Shaping a minibinder against hypoxanthine-guanine phosphoribosyltransferase

The starting design is a 74-residue minibinder that rests its beta strands against hypoxanthine-guanine phosphoribosyltransferase from Gammaproteobacteria. All structures and effects on binding here are computed, and however reasonable they look, none has been measured.

Target sequence: MELPASELLFDEPSILAAVDHVAEYLNTVCQDGTWLILCVMNGALVFTADLMKRLEFKVTLDFVQVSRYHNKTEGTELTWHAKPSTSLQGAQILLVDDIFDEGETMLALDQYCIDNGAERVLSVVLLEKTHGREKVRFRPEIVGLKCPDKYVFGYGMDYEGYHRNLPEIYYLEE

Starting binder sequence: MSYKLKESKKGHAAVEFKSKEEAEKFLDLVEKEYEETGKFPEDSYEAHKDRFTGGYIFFFKHDLEEVKELLKKL

Predicted starting complex, target first:
Amino acid sequence: MELPASELLFDEPSILAAVDHVAEYLNTVCQDGTWLILCVMNGALVFTADLMKRLEFKVTLDFVQVSRYHNKTEGTELTWHAKPSTSLQGAQILLVDDIFDEGETMLALDQYCIDNGAERVLSVVLLEKTHGREKVRFRPEIVGLKCPDKYVFGYGMDYEGYHRNLPEIYYLEE
Amino acid sequence: MSYKLKESKKGHAAVEFKSKEEAEKFLDLVEKEYEETGKFPEDSYEAHKDRFTGGYIFFFKHDLEEVKELLKKL
């Protein structure tokens, strides 16, 4: 199967070690009650599957599928392709996405959860793009790996609709 | 002083503070301990703000007993 011009960024053992680290964090922090996993489809599917198998607390699973619509007067709005099928009222939510760049989609989904009665939301991503240095040590998200500010694919993330099924992560050459 | 400590059987620790001031005071202690003893290098823990509650969470993978000792200094 031919890949586009690209380089290996993370091999499968490295990815799964990062998933283990995220799971260790969540197993320590999320010890009380039941947590609802909201998988941000389609890109987070593979990450969510591997992460969920490592969680030692009670979880339920649902998903969302959104795209961003830029409104010149209101900033980021969501176009919904799939909303959660379960009530968010009183829920403790793990919002799981594949990649964090500027965080606008996750922030909007976080607000959606709050508006629908969620008790708590923790944001979980596999990759965080590095595109600015921040000296502030406090971060609101749980991150598996840092990656360069490049187009990535594999491990659930696509290139032109393809390659989500690769066990590794690659970045496109420029 | 107001914090919550959660522990795992594997020796992980999560410490949550409700205020930025208390979290920054704790971070100062962590950084001081690193300077004096080499414990808690920056890559050995995670720290983040919970955007929903406004709280601050520190996660330590391997240092539960050392974290407990440090918390006594608050």

The binder's Phe59 lies on a target helix bearing His21, Glu24, Tyr25 and Thr28, while its Glu46 and His48 hydrogen-bond to target His21 and Tyr25, respectively. Binder Glu16 and Asp50 form salt bridges with target Arg120, and binder Phe52 packs beside that arginine. Each trial makes swaps in the binder and is compared with the parent, the best design so far.

What happens with phenylalanine in place of Ala14 and proline in place of Gly55? The pair is expected to hurt, and the parent stays. Ala14, on the second strand, only grazes target Thr28 and Val29, and Gly55, on the fourth, has no lasting contact. The variant cannot be placed reliably on the target. Proline could distort its strand, or the ring could crowd the interface.

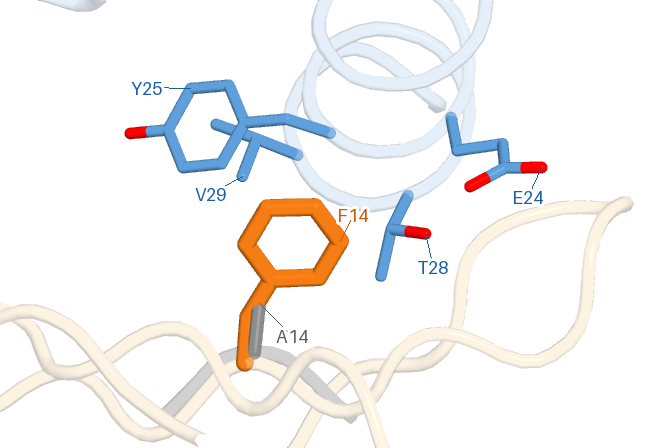
Phenylalanine in place of Ala14, laid onto the parent's pose near target Thr28 and Val29, with the old side chain gray, the new one orange and the target blue. The close-ups each come from a single predicted structure, whose polar contacts are dashed; the description keeps to bonds found in a majority of the models.

How about tyrosine in place of both His48 and Lys49, on the third strand? This is predicted to be highly beneficial and becomes the parent. Tyr48 gives up histidine's hydrogen bonds but packs against target Tyr25, Arg139, Glu141 and Ile142. Where Lys49 had no stable contact, Tyr49 lies along target Phe138, Arg139 and Pro140, with a backbone hydrogen bond to Arg139. The binder shifts, and the two rings plausibly help by covering more of this target loop.

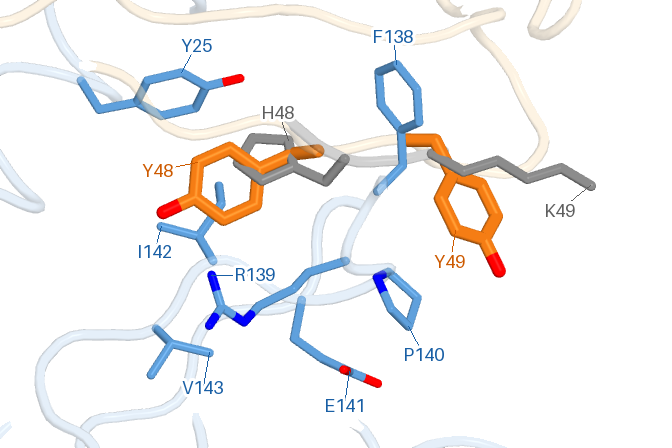
Tyrosines in place of His48 and Lys49, with target Tyr25 and Phe138 through Val143.

What of lysine in place of Glu22, glutamate in place of Lys25 and proline in place of Ala47? The set is predicted to be severely damaging and is dropped. The first two positions, on the binder's first helix, stay clear of the target. Ala47 packs on target Phe138 and shares a backbone hydrogen bond with target Arg139; Pro47 does neither, and the binder moves. Proline has no backbone NH to donate, making it the likeliest cause.

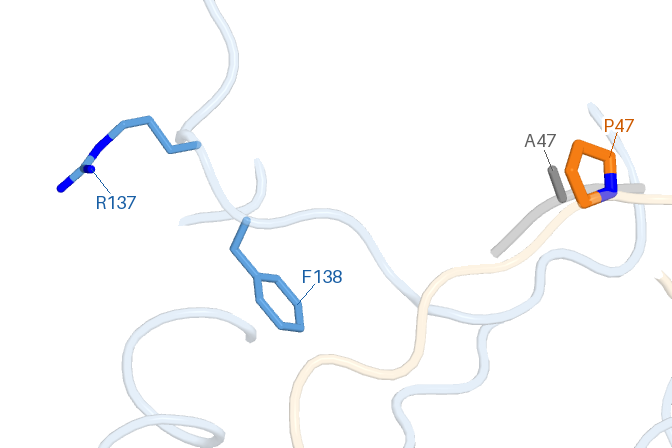
Proline in place of Ala47, with target Arg137 and Phe138.

Does glutamine in place of both Asp28 and Asp50 change anything? It is expected to hurt greatly, so the parent stands. Asp28, on the first helix, pairs with target Arg137, while Asp50, on the third strand, pairs with target Arg120 and touches Leu122. The variant has no dependable pose. Glutamine can hydrogen-bond but is uncharged, so losing either salt bridge, or both, may be responsible.

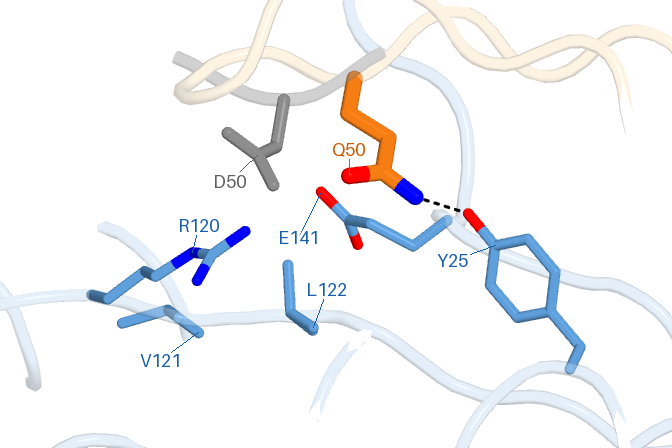
Glutamine in place of Asp50, with target Arg120, Leu122 and Glu141.

And alanine in place of Leu27, with isoleucine in place of Tyr48? The prediction is strongly deleterious, and neither is kept. Leu27 reaches from the first helix to target Arg137 and Phe138, a contact the shorter alanine loses. Ile48 retains target Tyr25, Glu141 and Ile142 but lets go of Arg139. The pose shifts and binder Ala23 also leaves Phe138, suggesting a looser hold on the loop.

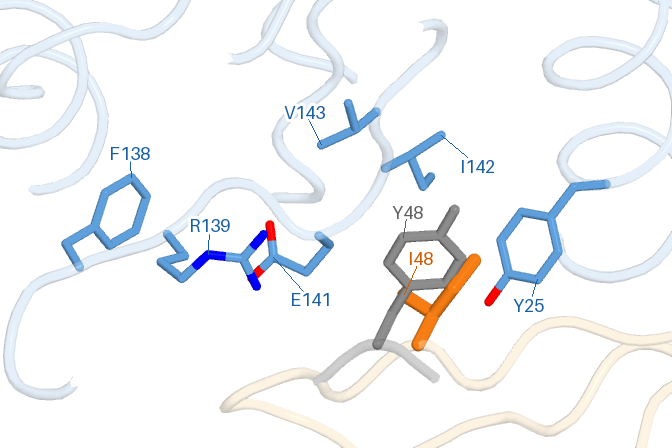
Isoleucine in place of Tyr48, with target Tyr25, Arg139, Glu141 and Ile142.

What follows from glutamine in place of Glu7, lysine in place of the binder's Glu24 and glutamate in place of Phe52? Together they are expected to hurt badly and are set aside. Gln7 gains a backbone hydrogen bond to target Gln31, and Lys24 packs on target Phe138 as glutamate did. In a binder loop, however, Phe52 covers target Ile114, Glu119, Arg120 and Val121, whereas Glu52 touches only Arg120. A carboxylate is probably a poor substitute on this partly hydrophobic patch.

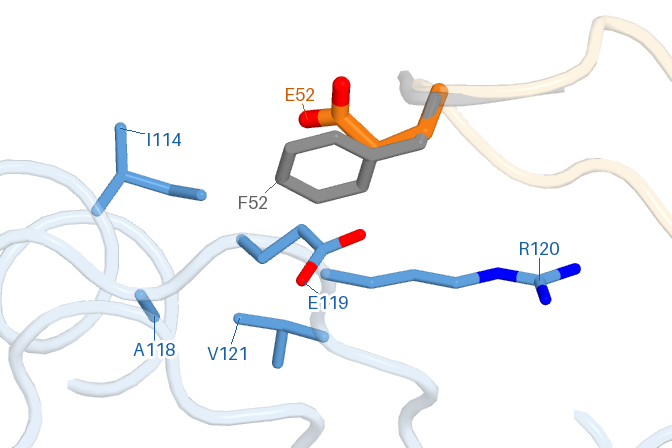
Glutamate in place of Phe52, with target Ile114 and Glu119 through Val121.

How does the binder fare with aspartate in place of both Glu7 and Glu46, and lysine in place of Glu31? This is predicted to be very damaging, leaving the parent unchanged. No trustworthy pose emerges. Glu7 only brushes the target, but Glu46 hydrogen-bonds to target His21, which a shorter acid might not reach. Glu31 pairs with target Arg137, so lysine could turn attraction into repulsion.

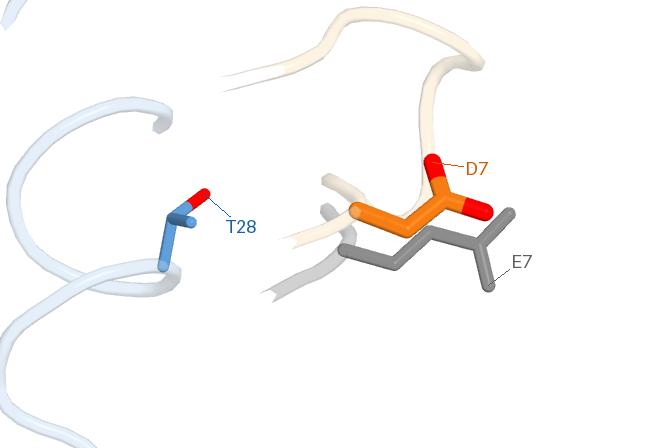
Aspartate in place of Glu7, with target Thr28.

What about serine in place of both Glu16 and Asp50? A strongly deleterious effect is predicted, and the pair is discarded. Both acids form salt bridges with target Arg120, and the variant's placement is uncertain. Small, neutral serines would leave that arginine without either partner. Asp50 is common to this loss and the double glutamine trial, though neither isolates it.

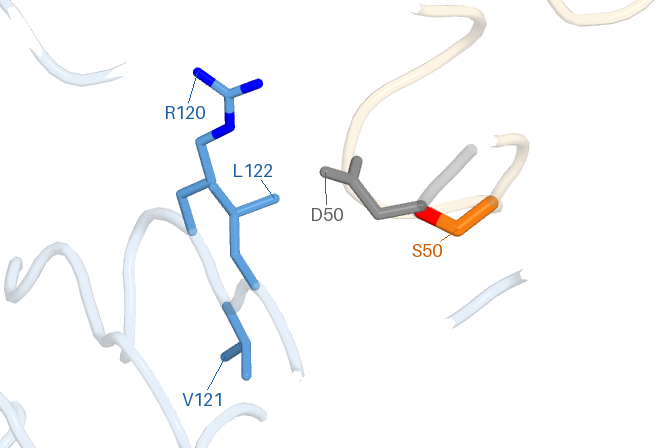
Serine in place of Asp50, laid onto the parent's pose beside target Arg120 and Leu122.

What comes of phenylalanine in place of Ala14 with valine in place of Thr53? The pair is predicted to be advantageous and is carried forward. Phe14 packs on target Tyr25, Thr28 and Val29, filling space that alanine hardly reached. Val53, like threonine, just skims target Arg120. The ring is thus the likelier contributor, and the first trial's loss may reflect its proline or its different parent.

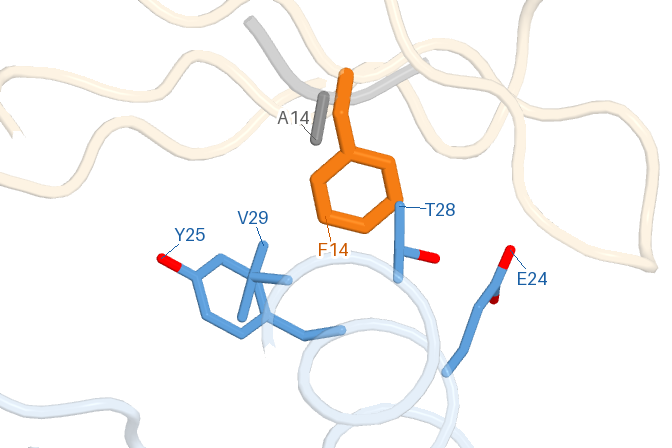
Phenylalanine in place of Ala14, with target Tyr25, Thr28 and Val29.

Suppose we put threonine in place of Glu31, glycine in place of Tyr48 and tryptophan in place of Asp50? That is expected to hurt a great deal, and the parent remains. No reliable pose is found. The swaps remove acids facing target Arg137 and Arg120, along with the ring lying on target Tyr25 and Ile142. Glycine leaves nothing to pack there, and tryptophan adds bulk without charge, so several causes are plausible.

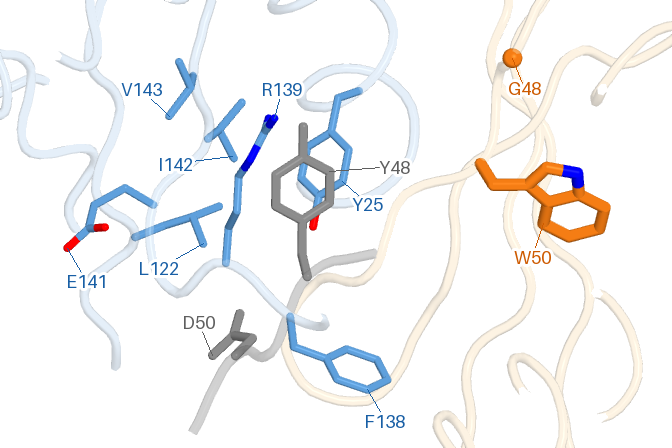
Glycine in place of Tyr48 and tryptophan in place of Asp50, laid onto the parent's pose near target Tyr25, Leu122 and Ile142.

What do aspartate in place of Glu7 and arginine in place of Phe58 bring? They are predicted to be highly damaging and go no further. Neither acid at position 7 holds a contact. Phe58, on the fourth strand, packs against target His21, Glu24 and Tyr25. Arg58 hydrogen-bonds to His21 and forms a salt bridge with that glutamate, but loses Tyr25. The new polar bonds may not repay the lost aromatic packing.

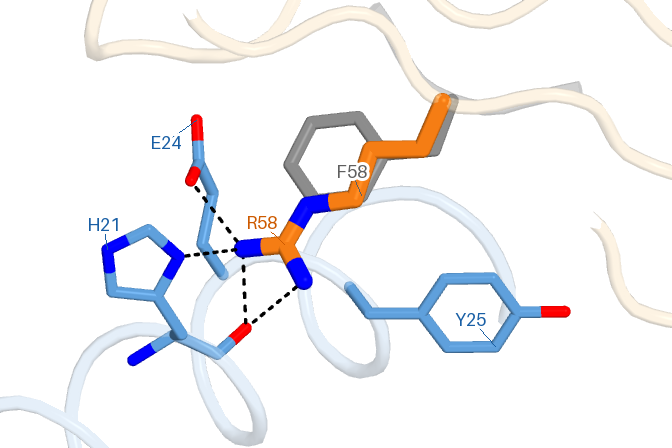
Arginine in place of Phe58, with target His21, Glu24 and Tyr25.

Where do phenylalanine in place of Glu16, histidine in place of Tyr48 and glutamate in place of Gly55 lead? They are expected to help greatly, giving a new parent. Glu16 has by now lost its target contact, and Phe16 finds hydrophobic packing on target Val29. His48 keeps target Tyr25 and Ile142 while adding hydrogen bonds to the backbone of Arg139 and Glu141. Glu55 makes no lasting contact. Binder Tyr56 and Phe58 settle on target Phe138 as Tyr49 leaves it. The credit cannot be divided among the swaps.

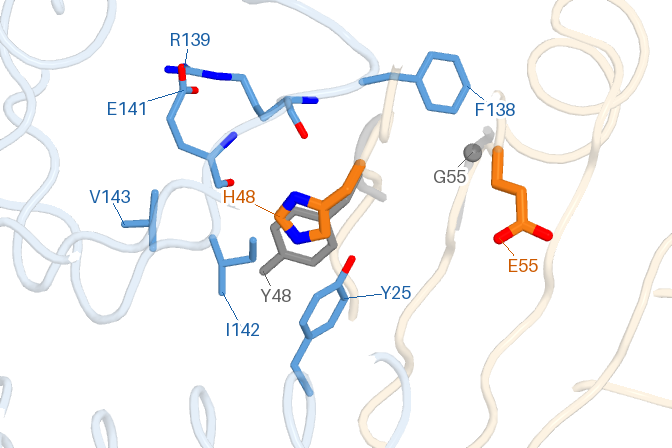
Histidine in place of Tyr48 and glutamate in place of Gly55, with target Tyr25, Arg139, Glu141 and Ile142.

What is the effect of valine in place of Glu31 and isoleucine in place of Arg51? It is predicted to be neutral, and the parent is retained. Salt bridges to target Arg137 and Asp110, respectively, disappear with nothing replacing them. Both seem dispensable here, perhaps because water competes for such charges. Losing Glu31's bridge therefore need not explain the earlier setbacks.

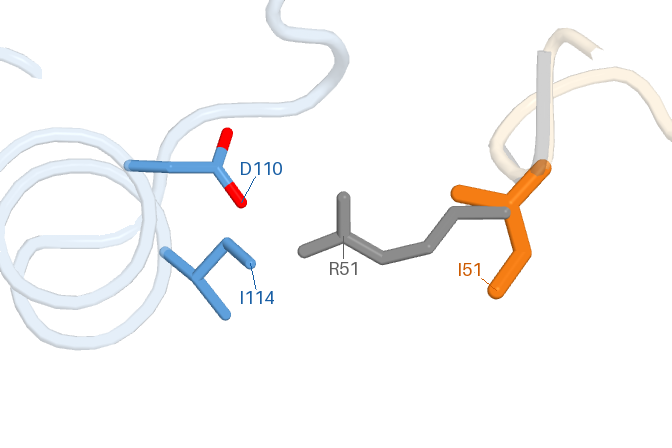
Isoleucine in place of Arg51, with target Asp110 and Ile114.

What if arginine goes in place of Lys9 and phenylalanine in place of Glu46? The result is predicted to be severely deleterious and is not kept. Arg9 preserves the salt bridge to target Glu56, though not the packing. Phe46 trades a hydrogen bond with target His21 for contact with target Ile142. Nearby, binder His48 loses both its hydrogen bonds, gaining one to the backbone of target Pro140, and binder Phe16 leaves target Val29. The bulky ring may unsettle its neighbors.

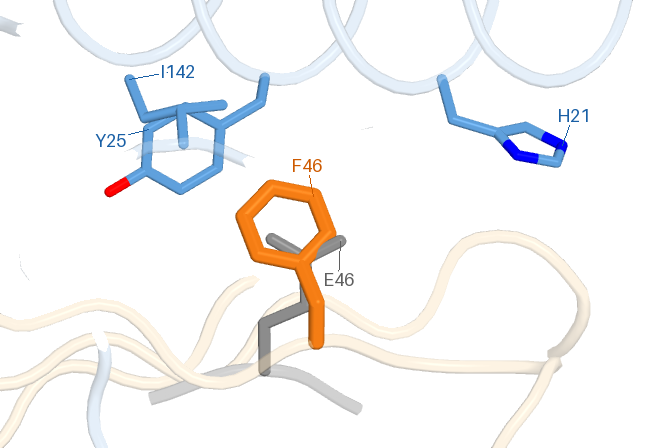
Phenylalanine in place of Glu46, with target His21, Tyr25 and Ile142.

How about serine in place of the binder's Glu24, isoleucine in place of Leu27 and threonine in place of Tyr56? These are expected to hurt heavily, so the parent holds. All three original residues pack on target Phe138, and none of the replacements does. The binder shifts, and its Asp28 and Glu31 lose target Arg137. Shorter or differently branched side chains apparently fail to cradle the ring.

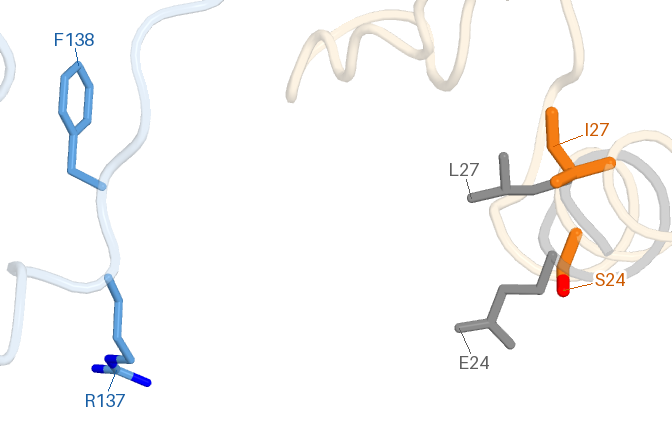
Isoleucine in place of Leu27 and serine in place of binder Glu24, with target Arg137 and Phe138.

What happens with valine in place of Ser2, aspartate in place of Ser19 and isoleucine in place of His48? The set is predicted to be tolerated, without gain, and the parent stays. The two loop positions make no stable contact before or after. Ile48 forfeits histidine's hydrogen bonds yet packs on target Tyr25, Glu141 and Ile142. Packing may suffice here, which points toward Ala27 as the trouble in the earlier trial with Ile48.

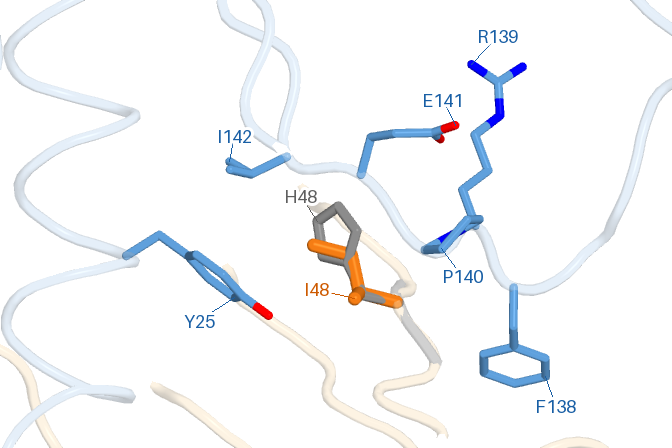
Isoleucine in place of His48, with target Tyr25, Glu141 and Ile142.

The best design overall carries Phe14, Phe16, Tyr49, Val53 and Glu55, with His48 restored. It is predicted to bind far better than the start, with a confidently modelled interface.

Final binder sequence: MSYKLKESKKGHAFVFFKSKEEAEKFLDLVEKEYEETGKFPEDSYEAHYDRFVGEYIFFFKHDLEEVKELLKKL

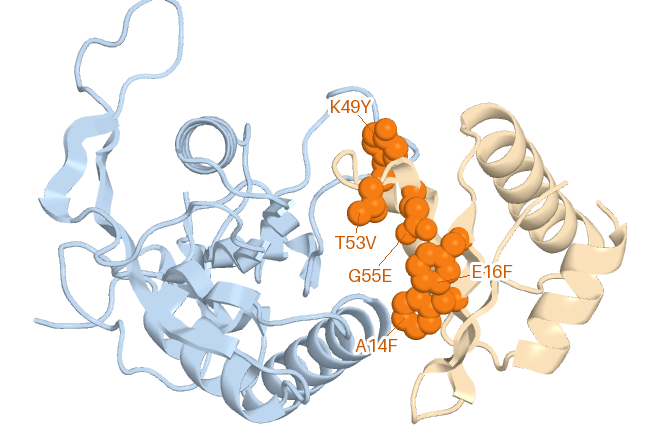
The final complex, with the target pale blue, the binder pale orange and side chains that differ from the start as orange spheres.

So what does this target want? Although swaps were never tested singly, the predictions favor aromatic rings at binder positions 14 and 16 against target Tyr25, Thr28 and Val29, and Phe52 against target Ile114 and Val121. They favor surrounding target Phe138 with binder Leu27, Tyr56 and Phe58, and keeping Ala47 and Tyr49 backbone-bonded to target Arg139. Binder position 48 seems to need enough side chain to pack on target Tyr25 and Ile142, with histidine, tyrosine and isoleucine all serving. Binder Asp50 facing target Arg120 and Glu46 facing target His21 look worth preserving, while the salt bridges of binder Glu31 and Arg51 appear optional. The predictions argue against proline in the strands, charged replacements for Phe52 or Phe58, and trimming the side chains around target Phe138.